The target is a restriction endonuclease type IV Mrr domain-containing protein from Nostocales, or possibly one domain of it.

Target sequence: MMLVGQLRQYGFQAKTEVKFNGGYADIYTNWQGNTIIEIKKYLTRKTIYEAFGQLNLYSRGGDYKLVIAGFNPSDPNEQESSLRIASIVEQDGRVQVLFIDANSSY

Starting nanobody, numbered sequentially along the chain: EVQLVESGGGLVQAGGSLRLSCAASGSTVSTNRVGWYRQAPGKQRVVVASIYSIGLIFYSNSVKGRFTISRDNAKNTVYLQMNSLKPEDTAVYYCWLKDPSGRQYWGQGTQVTVSS

Co-folded model of the target and the binder:
């Protein structure tokens, strides 16, 4: 909801629950090109791994940018772990991890 | 050619403030993810704050409430206002830009030293 609104406010198209290989992507958008976004409630080591796997399945056979989005974890140790994993997955040049703060989307 | 030039670093007492600036050329701050990383001696470079091209802002939990990132699209410049500085904020601060193709660009870094 919030991310779709932000994308549209900045002039991008955004579709939700779009069918791809292996399931439904949460968002498909023209932000930064053809982009598939997977949303988790919170970005943890586990949820980043899960989203990365999902996006790789969804994007097979196409040329997509991949976004893993979710809320910032409140526990500082959890955030430190998730930031470390995010930097690793972002070494894939197609991948970006978007940490959403509940108070920053306005 | 993308270039990022930091300024504003220096020596400051704990509790003090500094404002870092990063002038970008060869790319635009409004259409890219831009931000600040820092690297303390012997440690890995870690993200401090960033702004996504759609205006969303990220802060690491260690700086939230003390640091403020902003951008001036007309000046093609990114800022980091650092308040309530602590000795553990001592690091080289790097301006960073990631374009939509996934390429990352780094400034040369500016030293921030917080004395107790």
């Amino acid at each position: 909801m919030m991310l779709v609104g932000q994308l549209r406010q900045y002039g991008f198209q955004a579709k939700t629950e779009v069918k791809f290989n292996g399931g439904y992507a949460d968002i498909y958008t023209n932000w930064q090109g053809n982009t598939i976004i997977e949303i988790k409630k919170y970005l943890t080591r586990k949820t980043i791994y899960e989203a990365f796997g999902q996006l790789n399945l969804y994007s097979r056979g196409g040329d997509y940018k991949l976004v893993i989005a979710g809320f910032n974890p409140s526990d500082p140790n959890e955030q430190e772990s998730s930031l470390r994993i995010a930097s690793i997955v972002e070494q894939d040049g197609r991948v970006q991890v978007l940490f959403i703060d509940a108070n920053s989307s306005y | 050619e993308v270039q990022l030039v930091e300024s504003g670093g220096g020596l400051v007492q704990a509790g003090g403030s500094l404002r870092l600036s990063c002038a970008a050329s060869g790319s635009t701050v409004s259409t890219n993810r831009v931000g600040w990383y820092r690297q303390a001696p012997g440690k890995q470079r870690v993200v401090v704050a960033s702004i996504y091209s759609i205006g969303l802002i990220f802060y690491s939990n260690s700086v939230k409430g003390r640091f403020t990132i902003s951008r001036d699209n007309a000046k093609n410049t990114v800022y980091l206002q650092m308040n309530s500085l602590k000795p553990e904020d001592t690091a080289v601060y790097y301006c960073w830009l990631k374009d939509p193709s996934g390429r990352q660009y780094w400034g040369q870094g500016t030293q921030v030293t917080v004395s107790s």

Every structure here, and every gain, loss or lack of effect, is a computed estimate rather than a measurement.

Q: What happens with R33→I in the nanobody's CDR1 and Y52→W in CDR2?

A: Predicted affinity falls sharply, and the candidate cannot be placed confidently on the target. R33 forms a salt bridge with target E90 and a hydrogen bond to the V97 backbone, which isoleucine's side chain cannot make. Y52 packs against target Q96 and L98 and bonds to the V97 and F99 backbone, where tryptophan may fit poorly. Either change could be responsible.

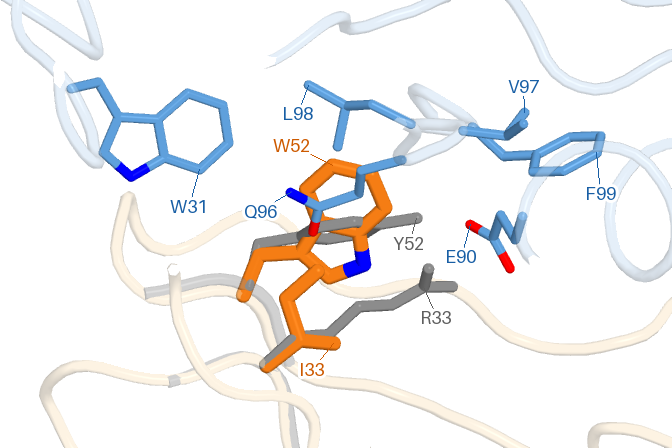
R33→I and Y52→W overlaid on the earlier pose, with old side chains gray, new ones orange, and target residues, including E90, V97 and F99, blue. Only one of the repeated predictions is pictured each time, with dashes for its possible hydrogen bonds; the text follows the consensus of the predictions, so the two can differ.

Q: How does I54→V in CDR2 fare alongside Q104→E in CDR3?

A: The pair is predicted to be very damaging, leaving no reliable pose. I54 nestles among target Q6, L7, Y10, F12 and W31, a largely hydrophobic patch that valine would fill less fully. Q104 has no steady contact, so I54→V is the likelier culprit, though it is not isolated.

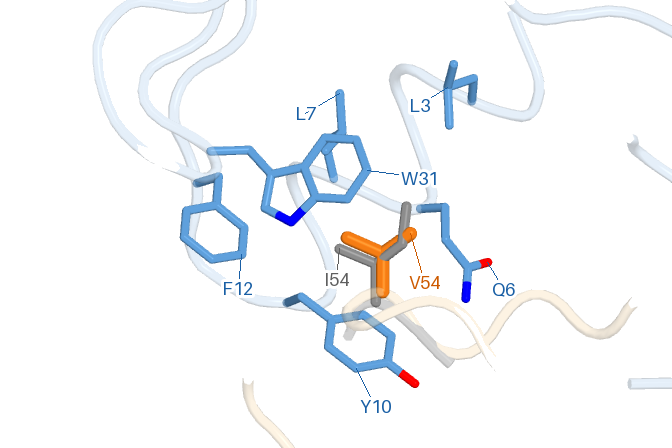
I54→V beside target L7, Y10, F12 and W31.

Q: What about S53→Y in CDR2?

A: This candidate is predicted to bind far worse, and its position is uncertain. The small serine hydrogen-bonds to target W31, and a tyrosine ring probably cannot reproduce that close fit.

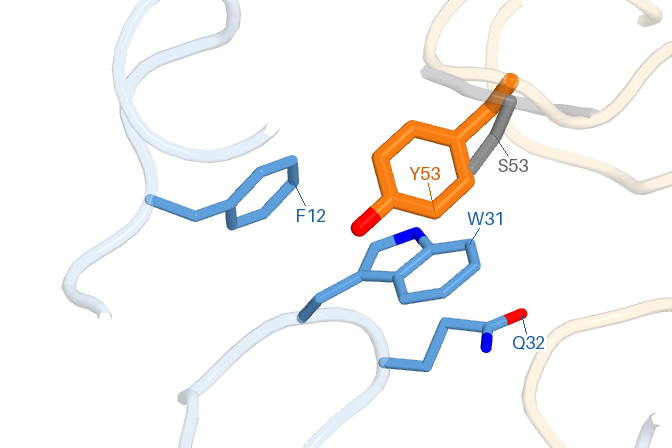
S53→Y overlaid on the earlier pose near target F12, W31 and Q32.

Q: And I54→T with F58→L, both in CDR2?

A: Predicted affinity drops steeply, with no dependable pose. Threonine brings a hydroxyl to the hydrophobic patch around I54, while leucine replaces a ring lying against target N72, L83 and F99. Their effects cannot be separated.

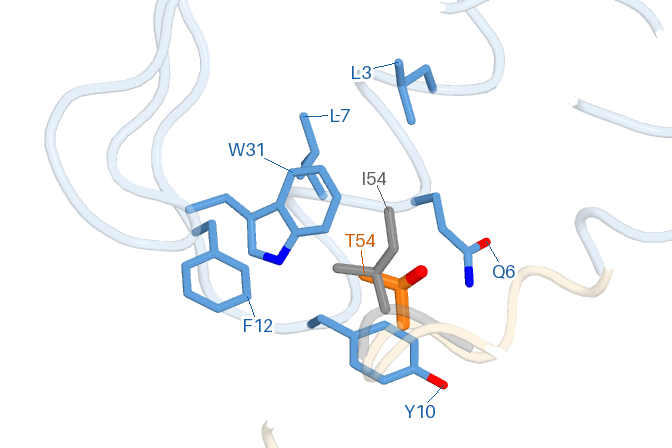
I54→T overlaid on the earlier pose among target L7, Y10, F12 and W31.

Q: What does G55→Y do in CDR2?

A: It is predicted to be highly damaging, and no convincing complex emerges. G55 only grazes target Q6 and Y10, so lost contacts explain little. The loop may need glycine's backbone freedom, or lack room for a side chain.

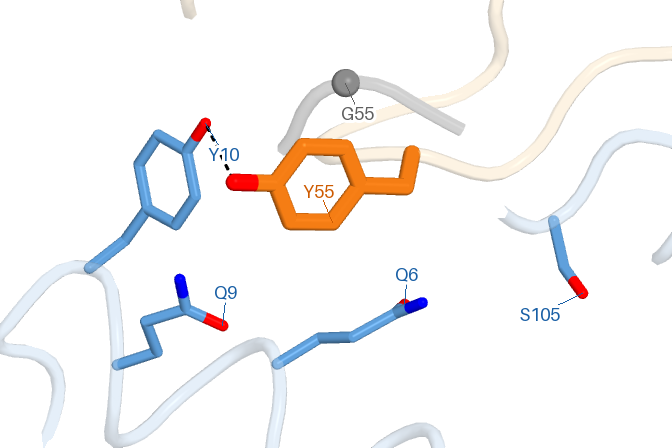
G55→Y near target Q6, Q9 and Y10.

Q: How does S101→N in CDR3 compare?

A: Predicted affinity increases, and this candidate becomes the best design so far. Both serine and asparagine just brush target K65 and G93, while nanobody Y59 loses its backbone hydrogen bond to target N72. The contacts do not explain the gain.

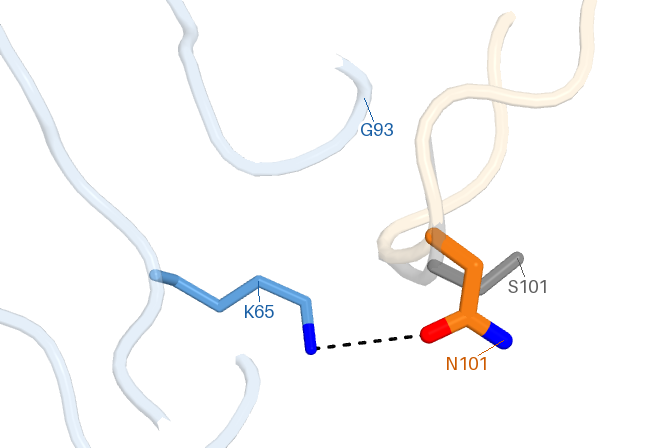
S101→N beside target K65 and G93.

Q: With N101 carried forward, what is the effect of F58→S?

A: The candidate is predicted to bind much worse and has no trustworthy pose. F58 covers target N72, L83 and F99, and a small polar serine would presumably leave the hydrophobic part of that surface exposed.

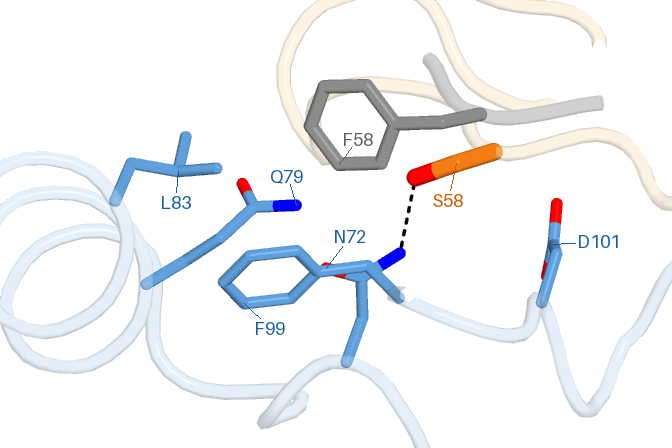
F58→S facing target N72, L83 and F99.

Q: What follows from G55→V?

A: Predicted affinity decreases greatly, again without a credible pose. Valine is much smaller than tyrosine yet also does poorly beside target Q6 and Y10, suggesting that the loop depends on glycine's flexibility or minimal size.

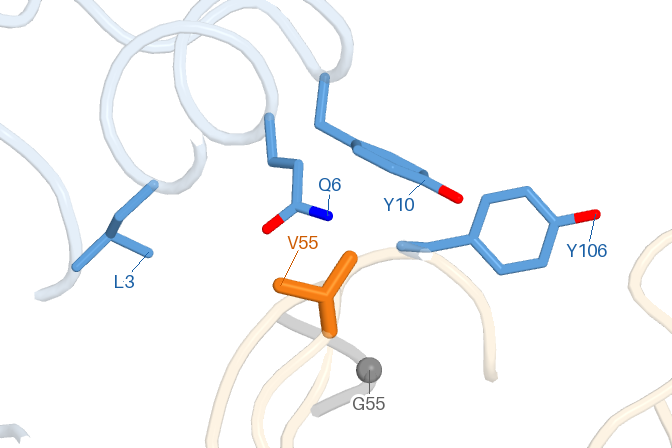
G55→V near target L3, Q6 and Y10.

Q: How about S53→K?

A: This is predicted to be severely damaging, with the binding mode unresolved. In the best design so far, S53 hydrogen-bonds to target W31 and Q32. Lysine can donate hydrogen bonds too, but is probably too long for this spot.

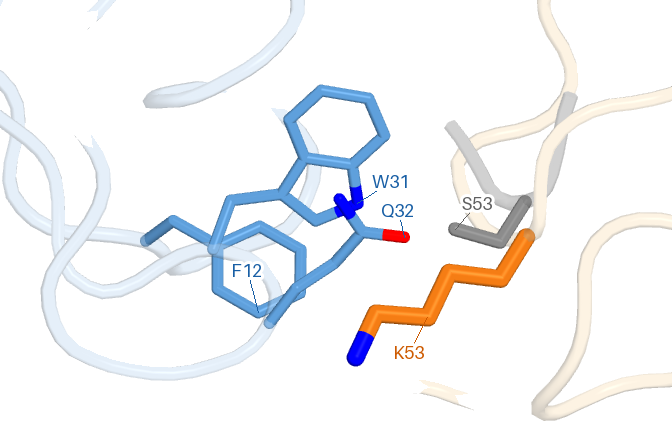
S53→K beside target W31 and Q32.

Q: What comes of K98→T in CDR3?

A: Predicted binding is far worse, and the pose is in doubt. K98 forms a salt bridge with target E90. Threonine has neither the reach nor the positive charge of lysine, and either may matter.

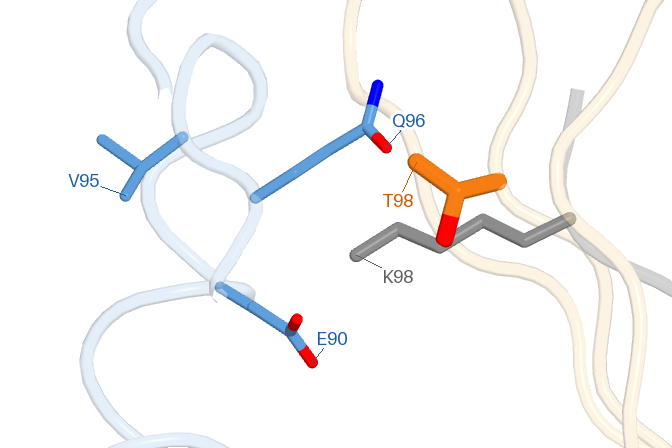
K98→T near target E90, V95 and Q96.

Q: How do I54→A and F58→L perform together?

A: Predicted affinity plunges, and no reliable complex forms in the model. Alanine would vacate most of the space I54 fills against target L7, Y10, F12 and W31. Leucine also alters the surface facing target L83 and F99, so the blame cannot be firmly assigned.

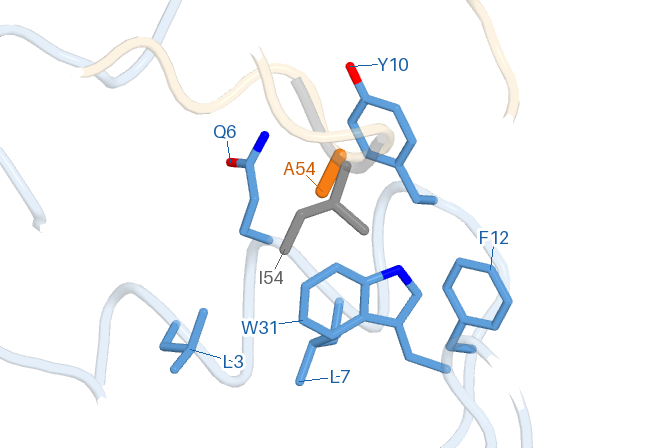
I54→A overlaid on the earlier pose among target L7, Y10, F12 and W31.

Q: What is the effect of L56→Y in CDR2?

A: It is predicted to be strongly advantageous, giving a new best design so far. Leucine packs against target Q6 and L98; tyrosine keeps these contacts and also reaches L3 and I100. Its ring spans from a target helix to a strand, probably burying more hydrophobic surface. Nanobody S53 loses its hydrogen bond to target Q32, apparently an affordable price.

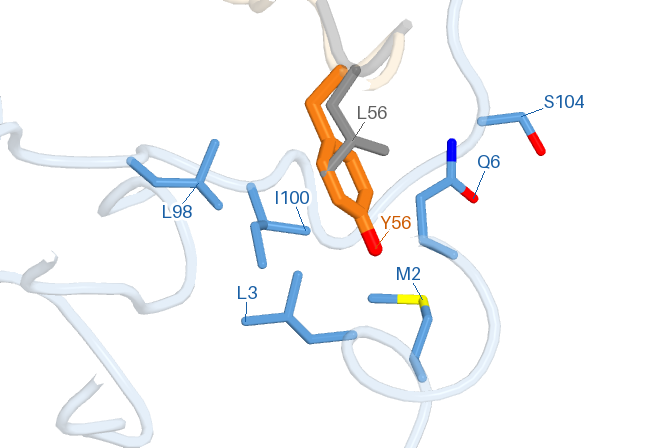
L56→Y among target L3, Q6, L98 and I100.

Q: Building on N101 and Y56, what do I54→L and I57→R do in CDR2?

A: The candidate is predicted to bind far worse. L54 gains a backbone hydrogen bond to target Y10 but loses the packing against F12. R57 only skims target F99 and D101, forming no salt bridge, and nanobody Y52 stops packing against target Q96 and V97. The pair may shift the loop out of its close fit.

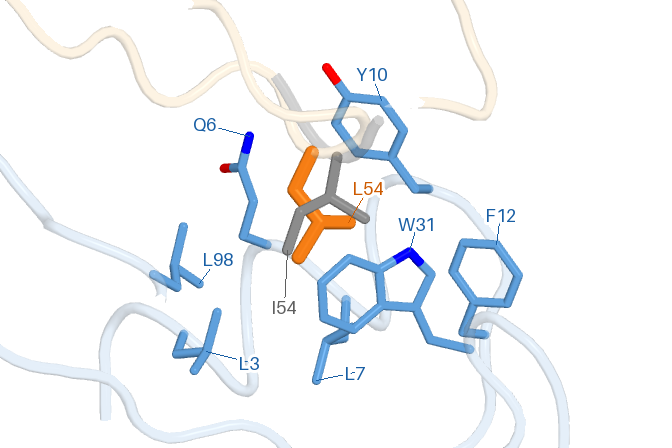
I54→L among target L7, Y10, F12 and W31.

Q: And S53→V with I54→V?

A: Predicted affinity decreases markedly. V53 still touches target W31, but its side chain cannot make serine's hydrogen bond. V54 keeps the backbone bond to target Q6 and the packing against F12 and W31, yet no longer packs against L7 or Y10. Both losses plausibly contribute.

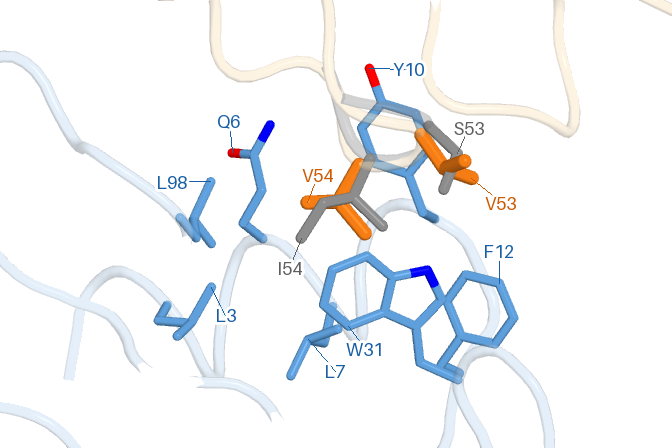
S53→V and I54→V near target L7, Y10, F12 and W31.

Q: What happens with Y52→F?

A: This change is predicted to be very damaging. Phenylalanine lacks only the hydroxyl, yet the hydrogen bonds to the backbone of target V97 and F99 disappear, along with packing against Q96 and V97. Only the L98 contact remains. The hydroxyl appears to anchor the ring along the target's strand.

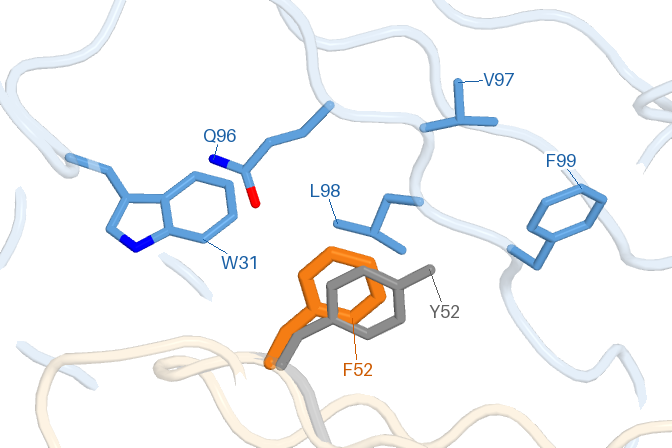
Y52→F alongside target Q96, V97, L98 and F99.

Q: How does S53→F fare?

A: It is predicted to bind much worse, with no clear placement. Like tyrosine, lysine and valine, phenylalanine is larger than serine and lacks its short hydroxyl arm. The site beside target W31 seems to favor a compact hydrogen-bonding residue.

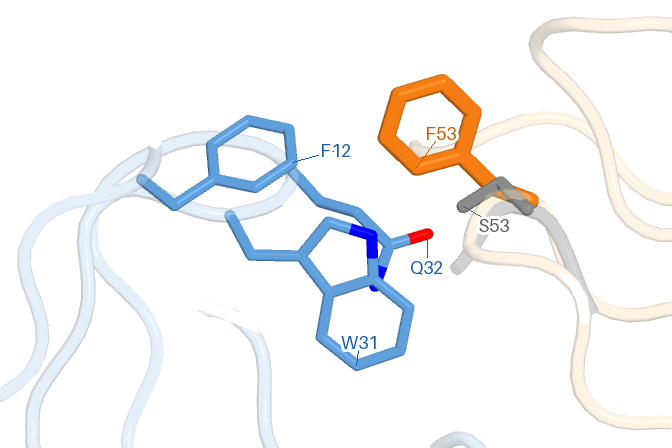
S53→F near target F12, W31 and Q32.

Q: What about I54→L with P100→T in CDR3?

A: Predicted affinity falls a long way. T100 retains proline's packing against target Q32 and adds a backbone hydrogen bond to K65, while L54 again bonds to target Y10 but loses F12. That recurring loss suggests isoleucine's shape matters, although giving up proline's rigidity could also hurt.

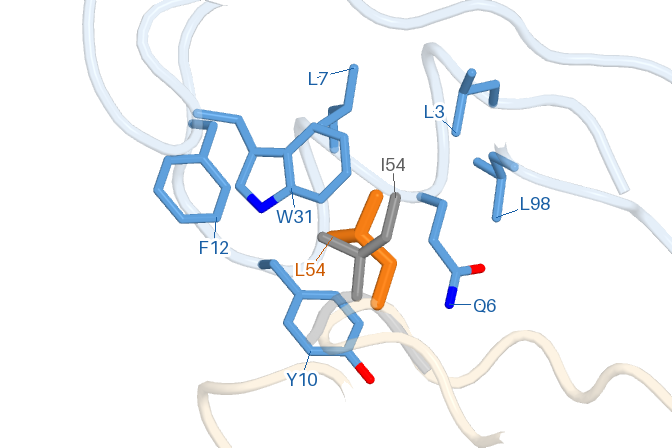
I54→L beside target Y10, F12 and W31.

Q: What results from Y52→S with F58→E?

A: The combination is predicted to be highly damaging and yields no dependable pose. Serine has a hydroxyl, but is probably too short to reach the target's V97 and F99 backbone. Glutamate puts a charge where F58 lies against target N72, Q79, L83 and F99. Either could disrupt the interface.

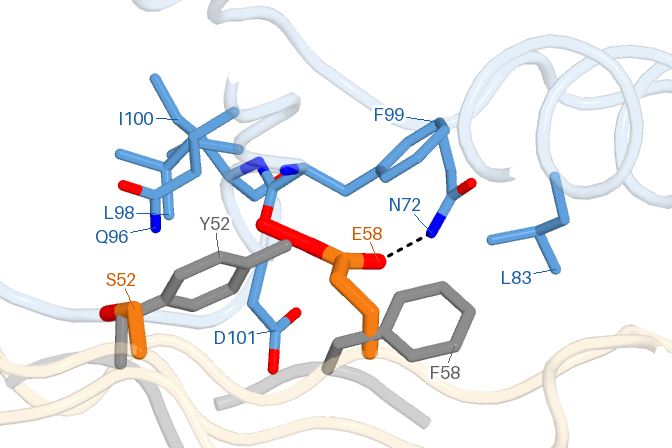
Y52→S and F58→E near target L83, Q96, L98 and F99.

Q: How do F58→L and K98→R work together?

A: The candidate is predicted to bind better, and both changes are kept. L58 preserves the hydrophobic packing against target L83 and F99, giving up N72 and Q79. R98 trades the salt bridge with target E90 for a hydrogen bond to the V95 backbone. Neither change can be credited alone. Leucine is evidently tolerated here, which hints that the earlier F58→L pairs suffered from their changes at position 54.

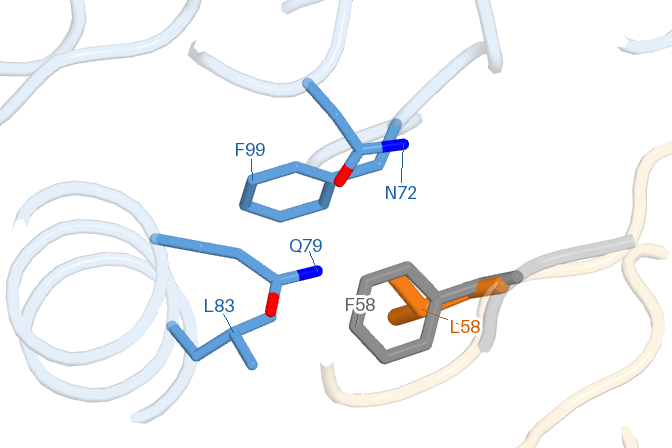
F58→L facing target N72, Q79, L83 and F99.

Q: Which design is best overall?

A: It carries L56→Y, F58→L, K98→R and S101→N. It is predicted to bind far better than the starting nanobody, with a confidently modelled interface in which N101 now hydrogen-bonds to target K65.

Final sequence: EVQLVESGGGLVQAGGSLRLSCAASGSTVSTNRVGWYRQAPGKQRVVVASIYSIGYILYSNSVKGRFTISRDNAKNTVYLQMNSLKPEDTAVYYCWLRDPNGRQYWGQGTQVTVSS

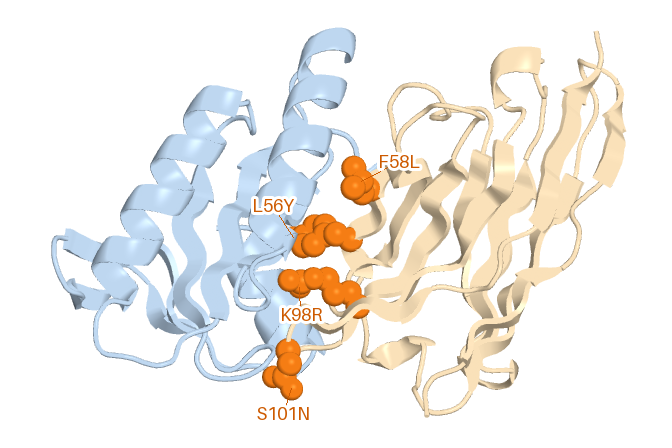
The final complex, with the target pale blue, the nanobody pale orange and the changed side chains as orange spheres.

Q: What does this target want from a binder?

A: The predictions favor an interface centered on the nanobody's CDR2: tyrosine at 52 to bond with the target's strand backbone, serine at 53 beside target W31, isoleucine at 54 in the hydrophobic patch, and glycine at 55. Position 56 suits a tyrosine reaching target L3 and I100, and 58 a sizeable hydrophobic residue covering target L83 and F99.

Around this core, the predictions favor a long basic side chain at 98 and asparagine at 101. Nanobody R33 and K64 form salt bridges with target E90 and D101, and framework V47 and N61 meet target L83 and Q79, though none of these is tested alone. The changes to avoid, by these estimates, are removing the Y52 hydroxyl, enlarging 53 or 55, shrinking or reshaping I54, making 58 small and polar, and putting a short neutral residue at 98.